Biochemist: An aspartate juts from a helix of our target, the acyl carrier protein of a Betaproteobacteria bacterium, with hydrophobic residues on either side.

The target sequence is: MRIDADLPDLAVYDEIITIFVERLNVTVPSLDADLLASGVLDSLALVELLVQLEGRYGIQIALETLDFDDFRSVAAIAAFIARERANGAKVQPLQ

The starting nanobody is: DVQLQASGGGSVQAGGSLRLSCVASQNLEGIYLMGWYRQVPGSQRERVALIIGGGVSYAGSVEGRFTISRDNAKNSIYLQMNNLKPEDSAVYYCRAYFRNLYWGQGTQVTVSS

The two are predicted to dock like this:
């Protein structure tokens, strides 16, 4: 099955896993592993993850409006990044 | 620990072909992330080809010319490189995720015009 035909660029998966392993020092056993229920992605890890994603992909993530289900798994995070990258250029800075 | 042994590099003329091989010291069954990277001195390693889950992805500069594959029976990951160009010259590294991220040692590819 080719993931990139129906899903985000596979490079994004590798980049996310690299952040988890190298910056957060955590093991990710599968793309669908529940990162929230397992406690792997606690509040400090989540903040660090958001900083890394914003810097890597040029997106802005508002913590107060964050949908935590978008961060439940590596697959969910990849899909979230794909959505934000597709829509990021349409957000106009009004103030 | 996991060891990744990369080989198959060498010198070829532009338009030529090479096949890189990477043999893992552990079974590839169930491994969902593996791939090939390359590095030119003074630059960061760049992704060339990636297997993740059941899908494959290539850098735009190599798409249509390079093919990544795996052979679980031989614990091996391959990179078939066709129509090589001088800009493909680099040290090539294999990478795989066995609960931790592992890199193979590099194998040099040199393409002369």
């Amino acid at each position: 099955m080719r993931i990139d035909a129906d899903l985000p660029d596979l490079a994004v998966y590798d980049e996310i896993i690299t952040i988890f392993v190298e910056r957060l020092n955590v093991t990710v056993p599968s793309l669908d592993a529940d990162l929230l229920a397992s406690g792997v992605l606690d509040s400090l890890a989540l903040v660090e993850l958001l900083v890394q994603l914003e810097g890597r992909y040029g997106i802005q993530i508002a913590l107060e409006t964050l949908d935590f289900d978008d961060f439940r798994s590596v697959a969910a995070i990849a899909a979230f990044i794909a959505r934000e990258r597709a829509n990021g250029a349409k957000v106009q800075p009004l103030q | 620990d996991v060891q990744l042994q990369a080989s198959g590099g060498g010198s070829v003329q532009a338009g030529g072909s090479l096949r890189l091989s990477c043999v893992a010291s552990q079974n590839l069954e169930g491994i969902y992330l593996m791939g090939w990277y390359r590095q030119v001195p003074g630059s960061q390693r760049e992704r060339v080809a990636l297997i993740i889950g059941g899908g494959v992805s290539y850098a735009g500069s190599v798409e249509g010319r390079f093919t990544i594959s795996r052979d679980n029976a031989k614990n091996s990951i391959y990179l078939q490189m066709n129509n090589l160009k001088p800009e493909d010259s680099a040290v090539y590294y294999c990478r795989a995720y066995f609960r931790n991220l592992y890199w193979g040692q590099g194998t040099q590819v040199t393409v002369s015009s």

How do they meet?

Structural biologist: Numbering each chain sequentially, that aspartate is target Asp14. It forms a salt bridge with binder Arg95 and a hydrogen bond with binder Tyr37. Every structure here, like every gain, loss or neutral effect, is a computational estimate rather than a measurement. Each design edits the nanobody and is compared with the reference, the best so far.

Biochemist: What about asparagine in place of Leu33, valine in place of Tyr97 and methionine in place of Asn100?

Structural biologist: Leu33 rests on target Asp14 and Ile17. Tyr97 contacts target Ile17, Val21 and Val28, hydrogen bonding to the Val28 backbone, while Asn100 grazes Val21. The design is predicted to be deleterious, with no reliable binding orientation. Lost hydrophobic contact may contribute, but no edit is isolated.

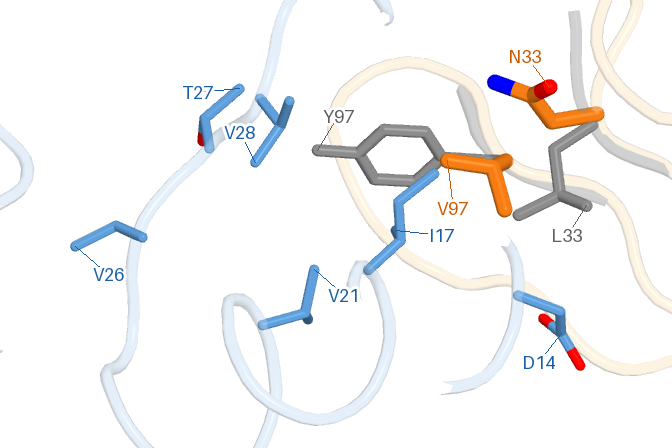
Valine at 97 and asparagine at 33 overlaid on the reference near target Asp14, Ile17 and Val28, with old side chains gray, new ones orange and target residues blue. In every panel, a dashed line is a polar contact in that particular model; the discussion ignores those that don't recur across predictions.

Biochemist: And glutamine in place of Arg95?

Structural biologist: Besides pairing with target Asp14, this CDR3 arginine hydrogen bonds to target Thr18. The edit is predicted to be damaging and leaves the pose uncertain. Glutamine can hydrogen bond but is uncharged, so the salt bridge probably matters.

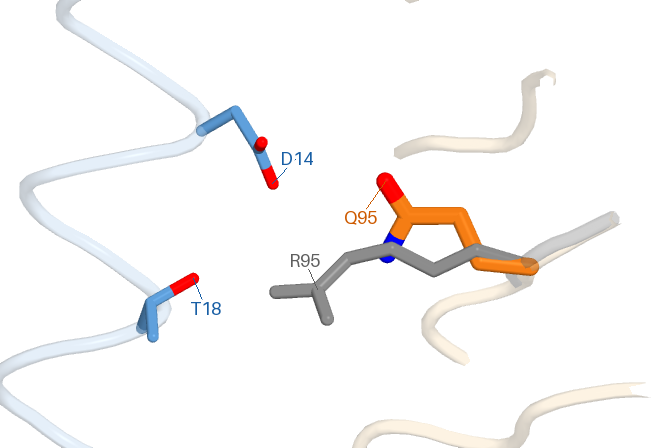
Glutamine at 95 overlaid on the reference beside target Asp14 and Thr18.

Biochemist: Phenylalanine in place of Tyr97?

Structural biologist: That keeps the ring lying against target Ile17, Val21 and Val28 but removes its hydroxyl. It is predicted to be deleterious. No clear pose emerges, perhaps because this version of the interface depends on the bond to the Val28 backbone.

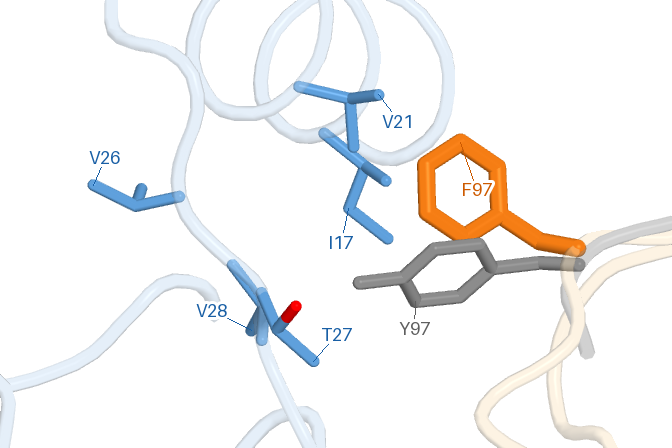
Phenylalanine at 97 overlaid on the reference near target Ile17, Val21 and Val28.

Biochemist: What does arginine in place of Gly55 do?

Structural biologist: This CDR2 glycine only brushes target Leu10. The edit is predicted to be beneficial and enters the reference. Arg55 lies against Leu10, and binder Ile52 gains contact with target Asp14 as Leu33 loses it. Arginine's long hydrocarbon stem plausibly covers leucine surface that glycine cannot reach.

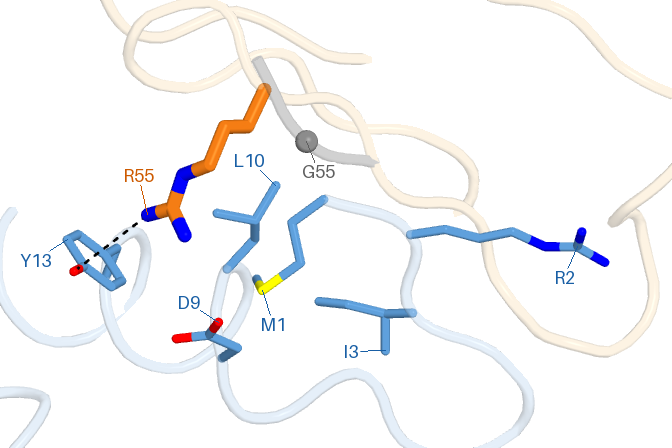
Arginine at 55 near target Asp9, Leu10 and Tyr13.

Biochemist: Arginine in place of Ser57, leucine in place of Arg95 and isoleucine in place of Leu101?

Structural biologist: Ser57 touches target Leu10, Arg95 engages target Asp14 and Thr18, and Leu101 covers target Thr18 and Val21. The combination is predicted to be severely damaging, without a dependable pose. Losing Arg95 is a likely contributor, given the glutamine result.

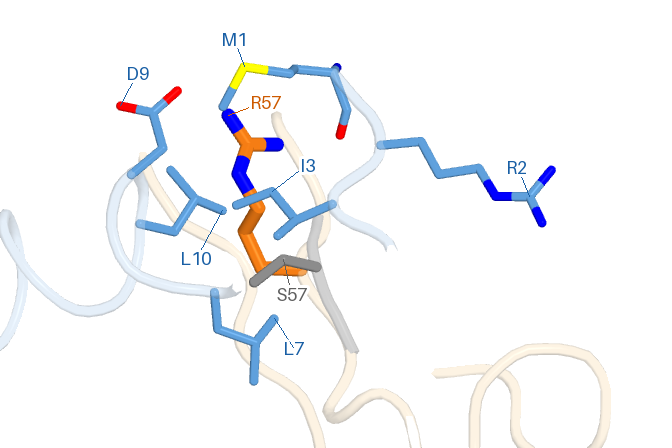
Arginine at 57 overlaid on the reference near target Asp9 and Leu10.

Biochemist: Suppose we have tyrosine in place of both Arg55 and Leu101.

Structural biologist: The arginine sits on target Leu10, the leucine on target Thr18 and Val21. This is predicted to be strongly deleterious, and the placement becomes uncertain. A rigid ring may fit poorly at either site.

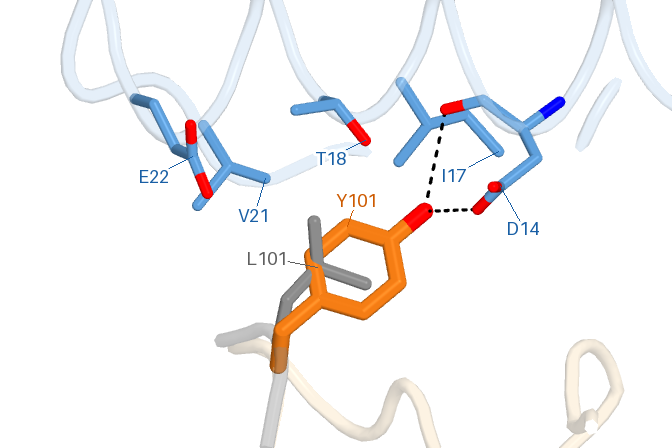
Tyrosine at 101 near target Thr18, Val21 and Glu22.

Biochemist: Alanine in place of Val56, with phenylalanine in place of Ser57?

Structural biologist: Both old residues meet target Leu10, the valine only faintly. The pair is predicted to be very damaging, with no settled pose. Position 57 may lack room for a ring, though the alanine could also matter.

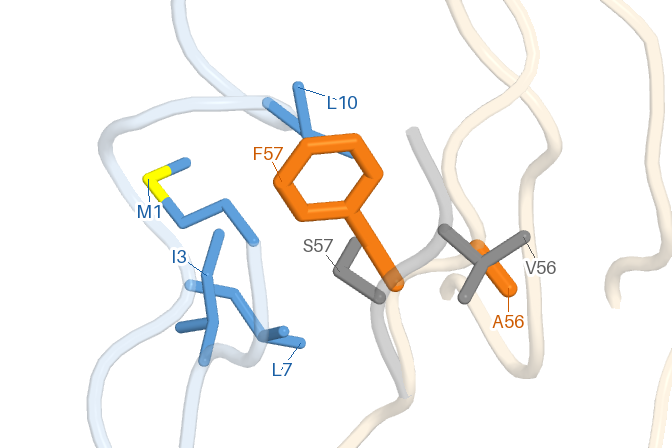
Alanine at 56 and phenylalanine at 57 overlaid on the reference near target Leu7 and Leu10.

Biochemist: How about arginine in place of Ile52?

Structural biologist: Ile52 contacts target Leu10, Tyr13, Asp14 and Leu31. The edit is predicted to be advantageous and is carried forward. Arg52 retains only Leu10, but binder Leu33 gains target Leu10 and Asp14. Binder Tyr32 leaves target Ile17 and Leu31, moving its hydrogen bond from the backbone of target Val28 to that of Pro29. Positive charge may suit this acidic surface; the contacts alone don't explain the gain.

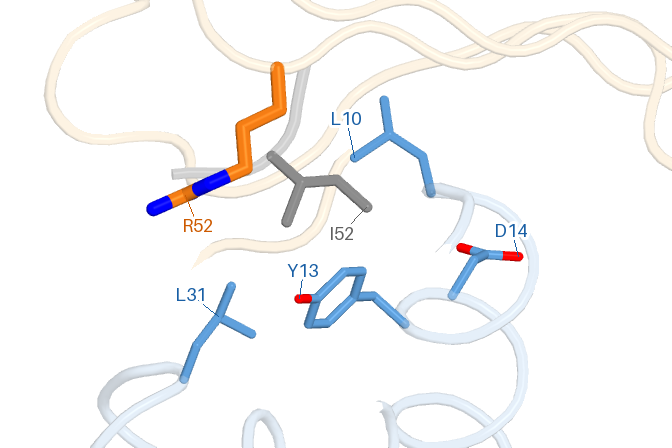
Arginine at 52 near target Leu10, Tyr13, Asp14 and Leu31.

Biochemist: Phenylalanine in place of Tyr97, now with glycine in place of Arg99?

Structural biologist: Tyr97 touches target Ile17 and bonds to the Val28 backbone, while Arg99 skims target Thr27 and Val28. The design is predicted to be strongly deleterious and has no trustworthy pose. Either edit might unsettle CDR3.

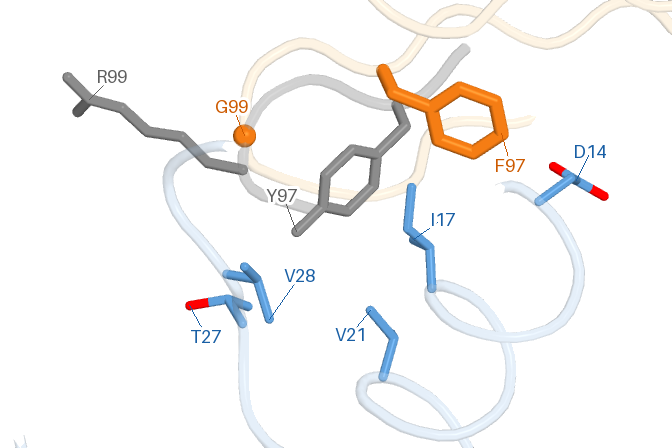
Phenylalanine at 97 and glycine at 99 overlaid on the reference near target Ile17 and Val28.

Biochemist: Threonine in place of Asn100?

Structural biologist: Asn100 leans on target Thr27. The edit is predicted to be neutral, so the reference stands. Threonine just grazes target Val21 and Thr27. Binder Tyr97 gains packing against target Val28 while Tyr32 loses target Pro29, changes that may cancel.

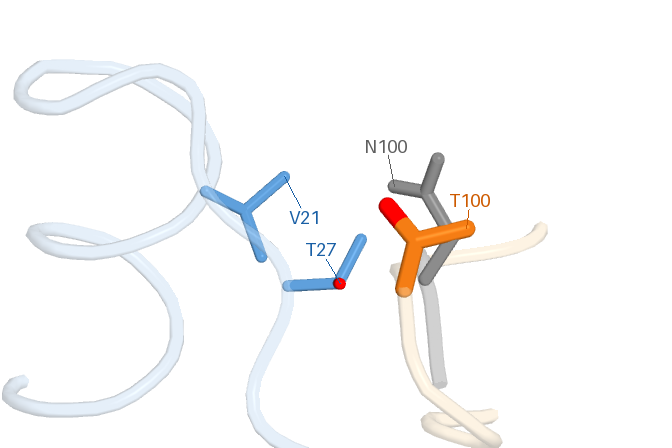
Threonine at 100 beside target Val21 and Thr27.

Biochemist: Serine in place of Tyr97, plus leucine in place of Arg99?

Structural biologist: Again, the tyrosine holds target Ile17 and Val28, and the arginine brushes target Thr27 and Val28. This is predicted to be severely damaging, leaving no clear orientation. Serine is probably too small to replace the ring, although the leucine may contribute.

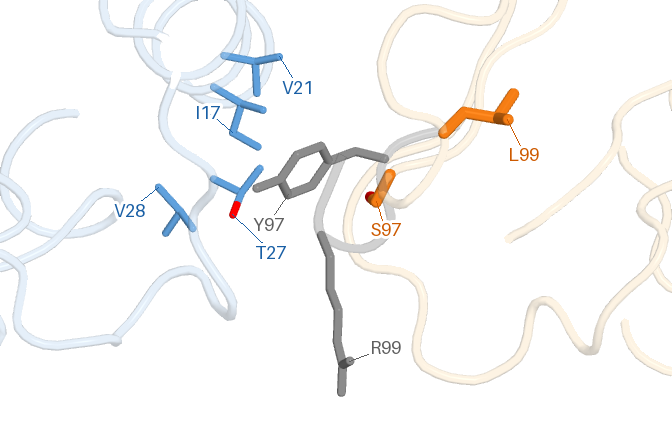
Serine at 97 and leucine at 99 overlaid on the reference near target Ile17 and Val28.

Biochemist: What of isoleucine in place of Leu101 alone?

Structural biologist: Leu101 rests against target Val21. The edit is predicted to be tolerated, without improving on the reference. Isoleucine keeps that contact, presumably through similar size and hydrophobicity, though binder Tyr32 loses its packing against target Pro29.

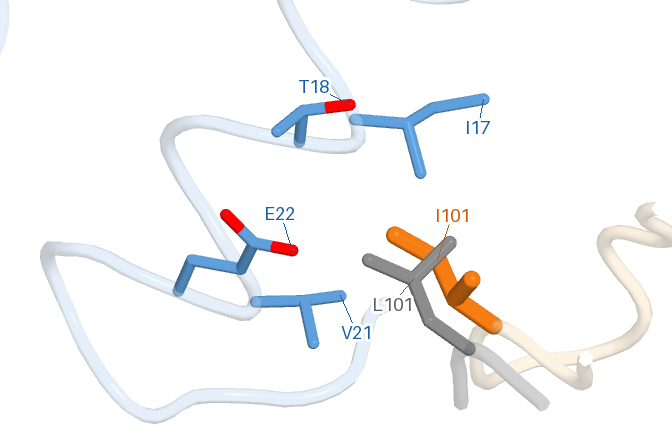
Isoleucine at 101 near target Ile17 and Val21.

Biochemist: And glycine in place of Arg99 alone?

Structural biologist: Arg99 makes only glancing contact with target Thr27 and Val28. Its replacement is predicted to be strongly deleterious, with no reliable pose. Such faint contacts don't explain that; glycine may make the loop too flexible, or the lost charge may matter.

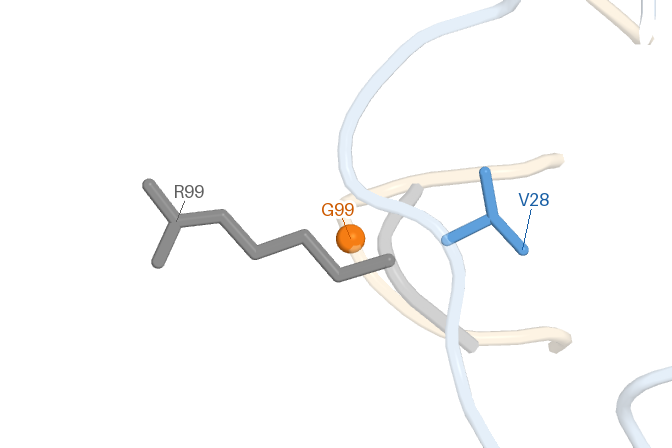
Glycine at 99 overlaid on the reference beside target Val28.

Biochemist: Take leucine in place of Phe98, glycine in place of Arg99 and isoleucine in place of Leu101.

Structural biologist: Phe98 has no persistent target contact, Arg99 skims target Thr27 and Val28, and Leu101 meets target Val21. Together the edits are predicted to be neutral and are not kept. Leu98 and Gly99 engage as little as their predecessors, while Ile101 reaches target Ile17 as well as Val21. Whatever glycine costs therefore depends on its neighbours, which may compensate through loop shape or packing.

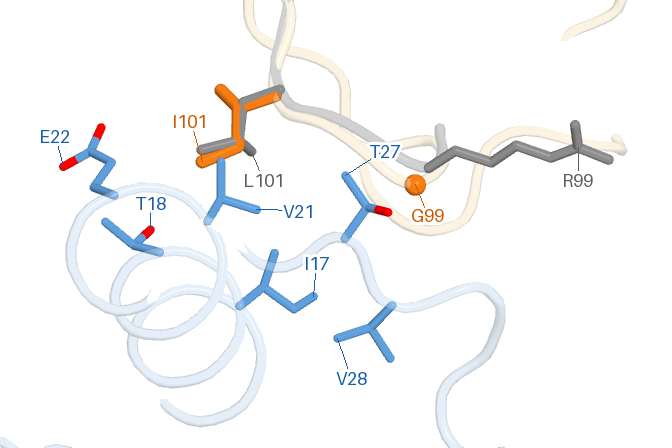
Glycine at 99 and isoleucine at 101 near target Ile17, Val21 and Val28.

Biochemist: Valine in place of Leu33, proline in place of Ile51 and lysine in place of Arg99?

Structural biologist: Leu33 covers target Leu10 and Asp14, Ile51 scarcely reaches Leu10, and Arg99 grazes target Thr27 and Val28. The design is predicted to be very damaging, its pose unresolved. Proline might distort the strand entering CDR2, but the effects can't be separated.

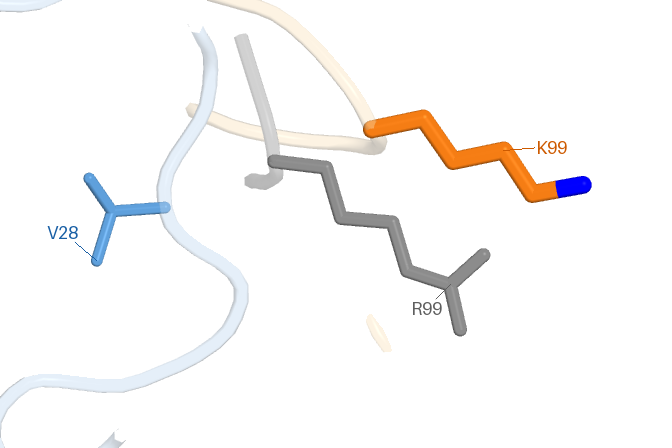
Lysine at 99 overlaid on the reference beside target Val28.

Biochemist: Phenylalanine in place of Tyr97, with isoleucine in place of Leu101?

Structural biologist: Tyr97 contacts target Ile17 and the Val28 backbone, and Leu101 contacts target Val21. The pair is predicted to be beneficial and joins the reference. Phe97 lies against target Ile17 and Val28, and Ile101 spans Ile17 and Val21. Binder Arg99 gains a backbone-to-backbone hydrogen bond with Val28, while binder Arg47 loses packing against target Asp14. The new bond and hydrophobic fit may make up for the missing hydroxyl. Neither edit helps alone, although phenylalanine appears alone only on the starting design.

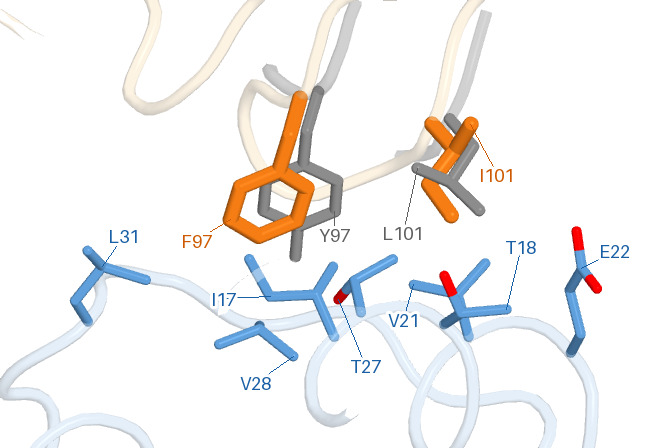
Phenylalanine at 97 and isoleucine at 101 near target Ile17, Val21 and Val28.

Biochemist: Valine in place of Leu33, arginine in place of Ser57 and methionine in place of Phe97?

Structural biologist: Leu33 touches target Leu10 and Asp14, Ser57 now hydrogen bonds to target Asp9, and Phe97 covers target Ile17 and Val28. This is predicted to be strongly deleterious, with no convincing pose. Disturbing several anchoring points at once may be too much.

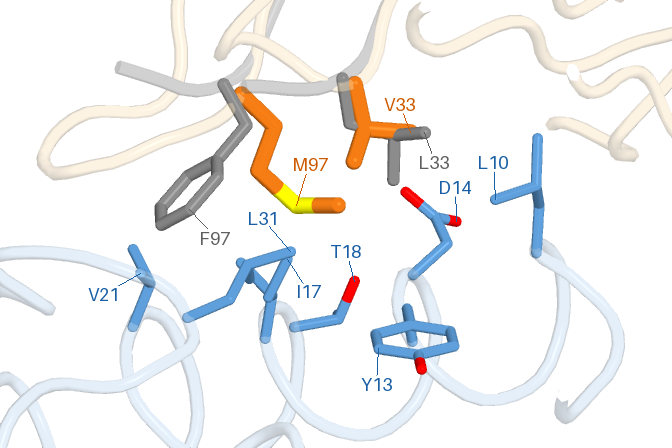
Valine at 33 and methionine at 97 overlaid on the reference near target Leu10, Asp14 and Ile17.

Biochemist: And threonine in place of each of Leu28, Val56 and Asn100?

Structural biologist: Binder Leu28 makes no lasting contact, Val56 brushes target Leu10, and Asn100 rests on target Thr27. The design is predicted to be advantageous and becomes the reference. Thr28 still lacks a steady partner, Thr56 grazes Leu10, and Thr100 skims target Val21 and Thr27. Phe97 newly reaches target Leu31, so the benefit may be indirect. No single edit can be credited.

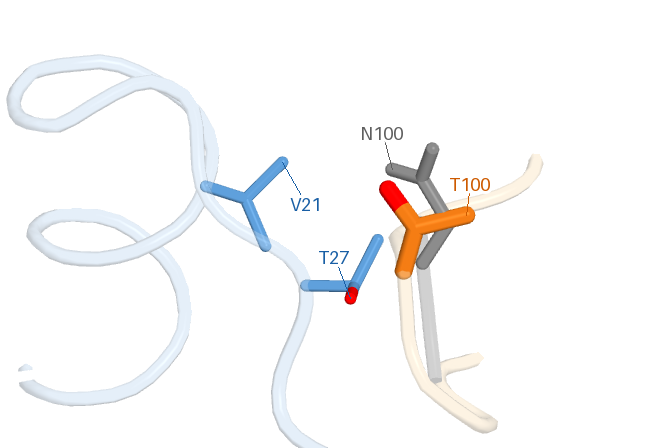
Threonine at 100 near target Val21 and Thr27.

Biochemist: Which design is best overall?

Structural biologist: That one, predicted to be far better than the start. It carries Thr28, Arg52, Arg55, Thr56, Phe97, Thr100 and Ile101.

Its sequence is: DVQLQASGGGSVQAGGSLRLSCVASQNTEGIYLMGWYRQVPGSQRERVALIRGGRTSYAGSVEGRFTISRDNAKNSIYLQMNNLKPEDSAVYYCRAFFRTIYWGQGTQVTVSS

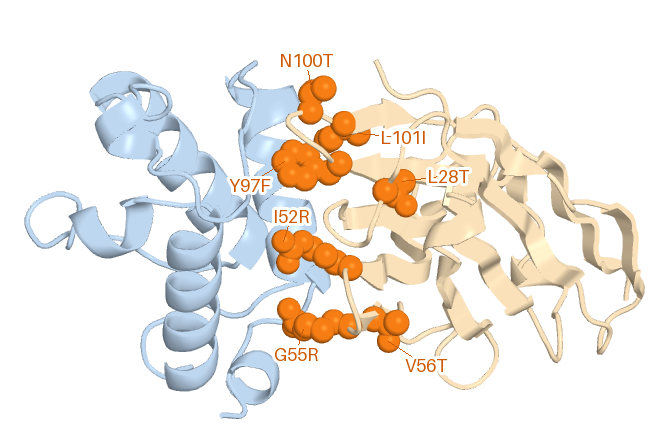
The whole final complex, with the target pale blue, the binder pale orange and side chains that differ from the start as orange spheres.

Biochemist: So what does this target want from a binder?

Structural biologist: The predictions favor positive and polar partners for its acidic helix: Arg95, Tyr37 and Arg47 around target Asp14, with Arg47 also pairing with target Glu15. They favor covering target Leu10 with Leu33, Leu50 and the long arginines at 52 and 55, beside a small Ser57 that bonds to target Asp9. For the hydrophobic patch of target Ile17, Val21, Val28 and Leu31, they favor Phe97 together with Ile101, plus a hydrogen bond to the Val28 backbone, here from the backbone of Arg99.

They disfavor removing the charge at binder position 95. Designs with a nonaromatic residue at 97, a bulky one at 57 or a replacement for Leu33 also fare poorly, though always alongside other edits. Phenylalanine at 97 and glycine at 99 are risky as lone edits, because their predicted effects depend on the residues around them.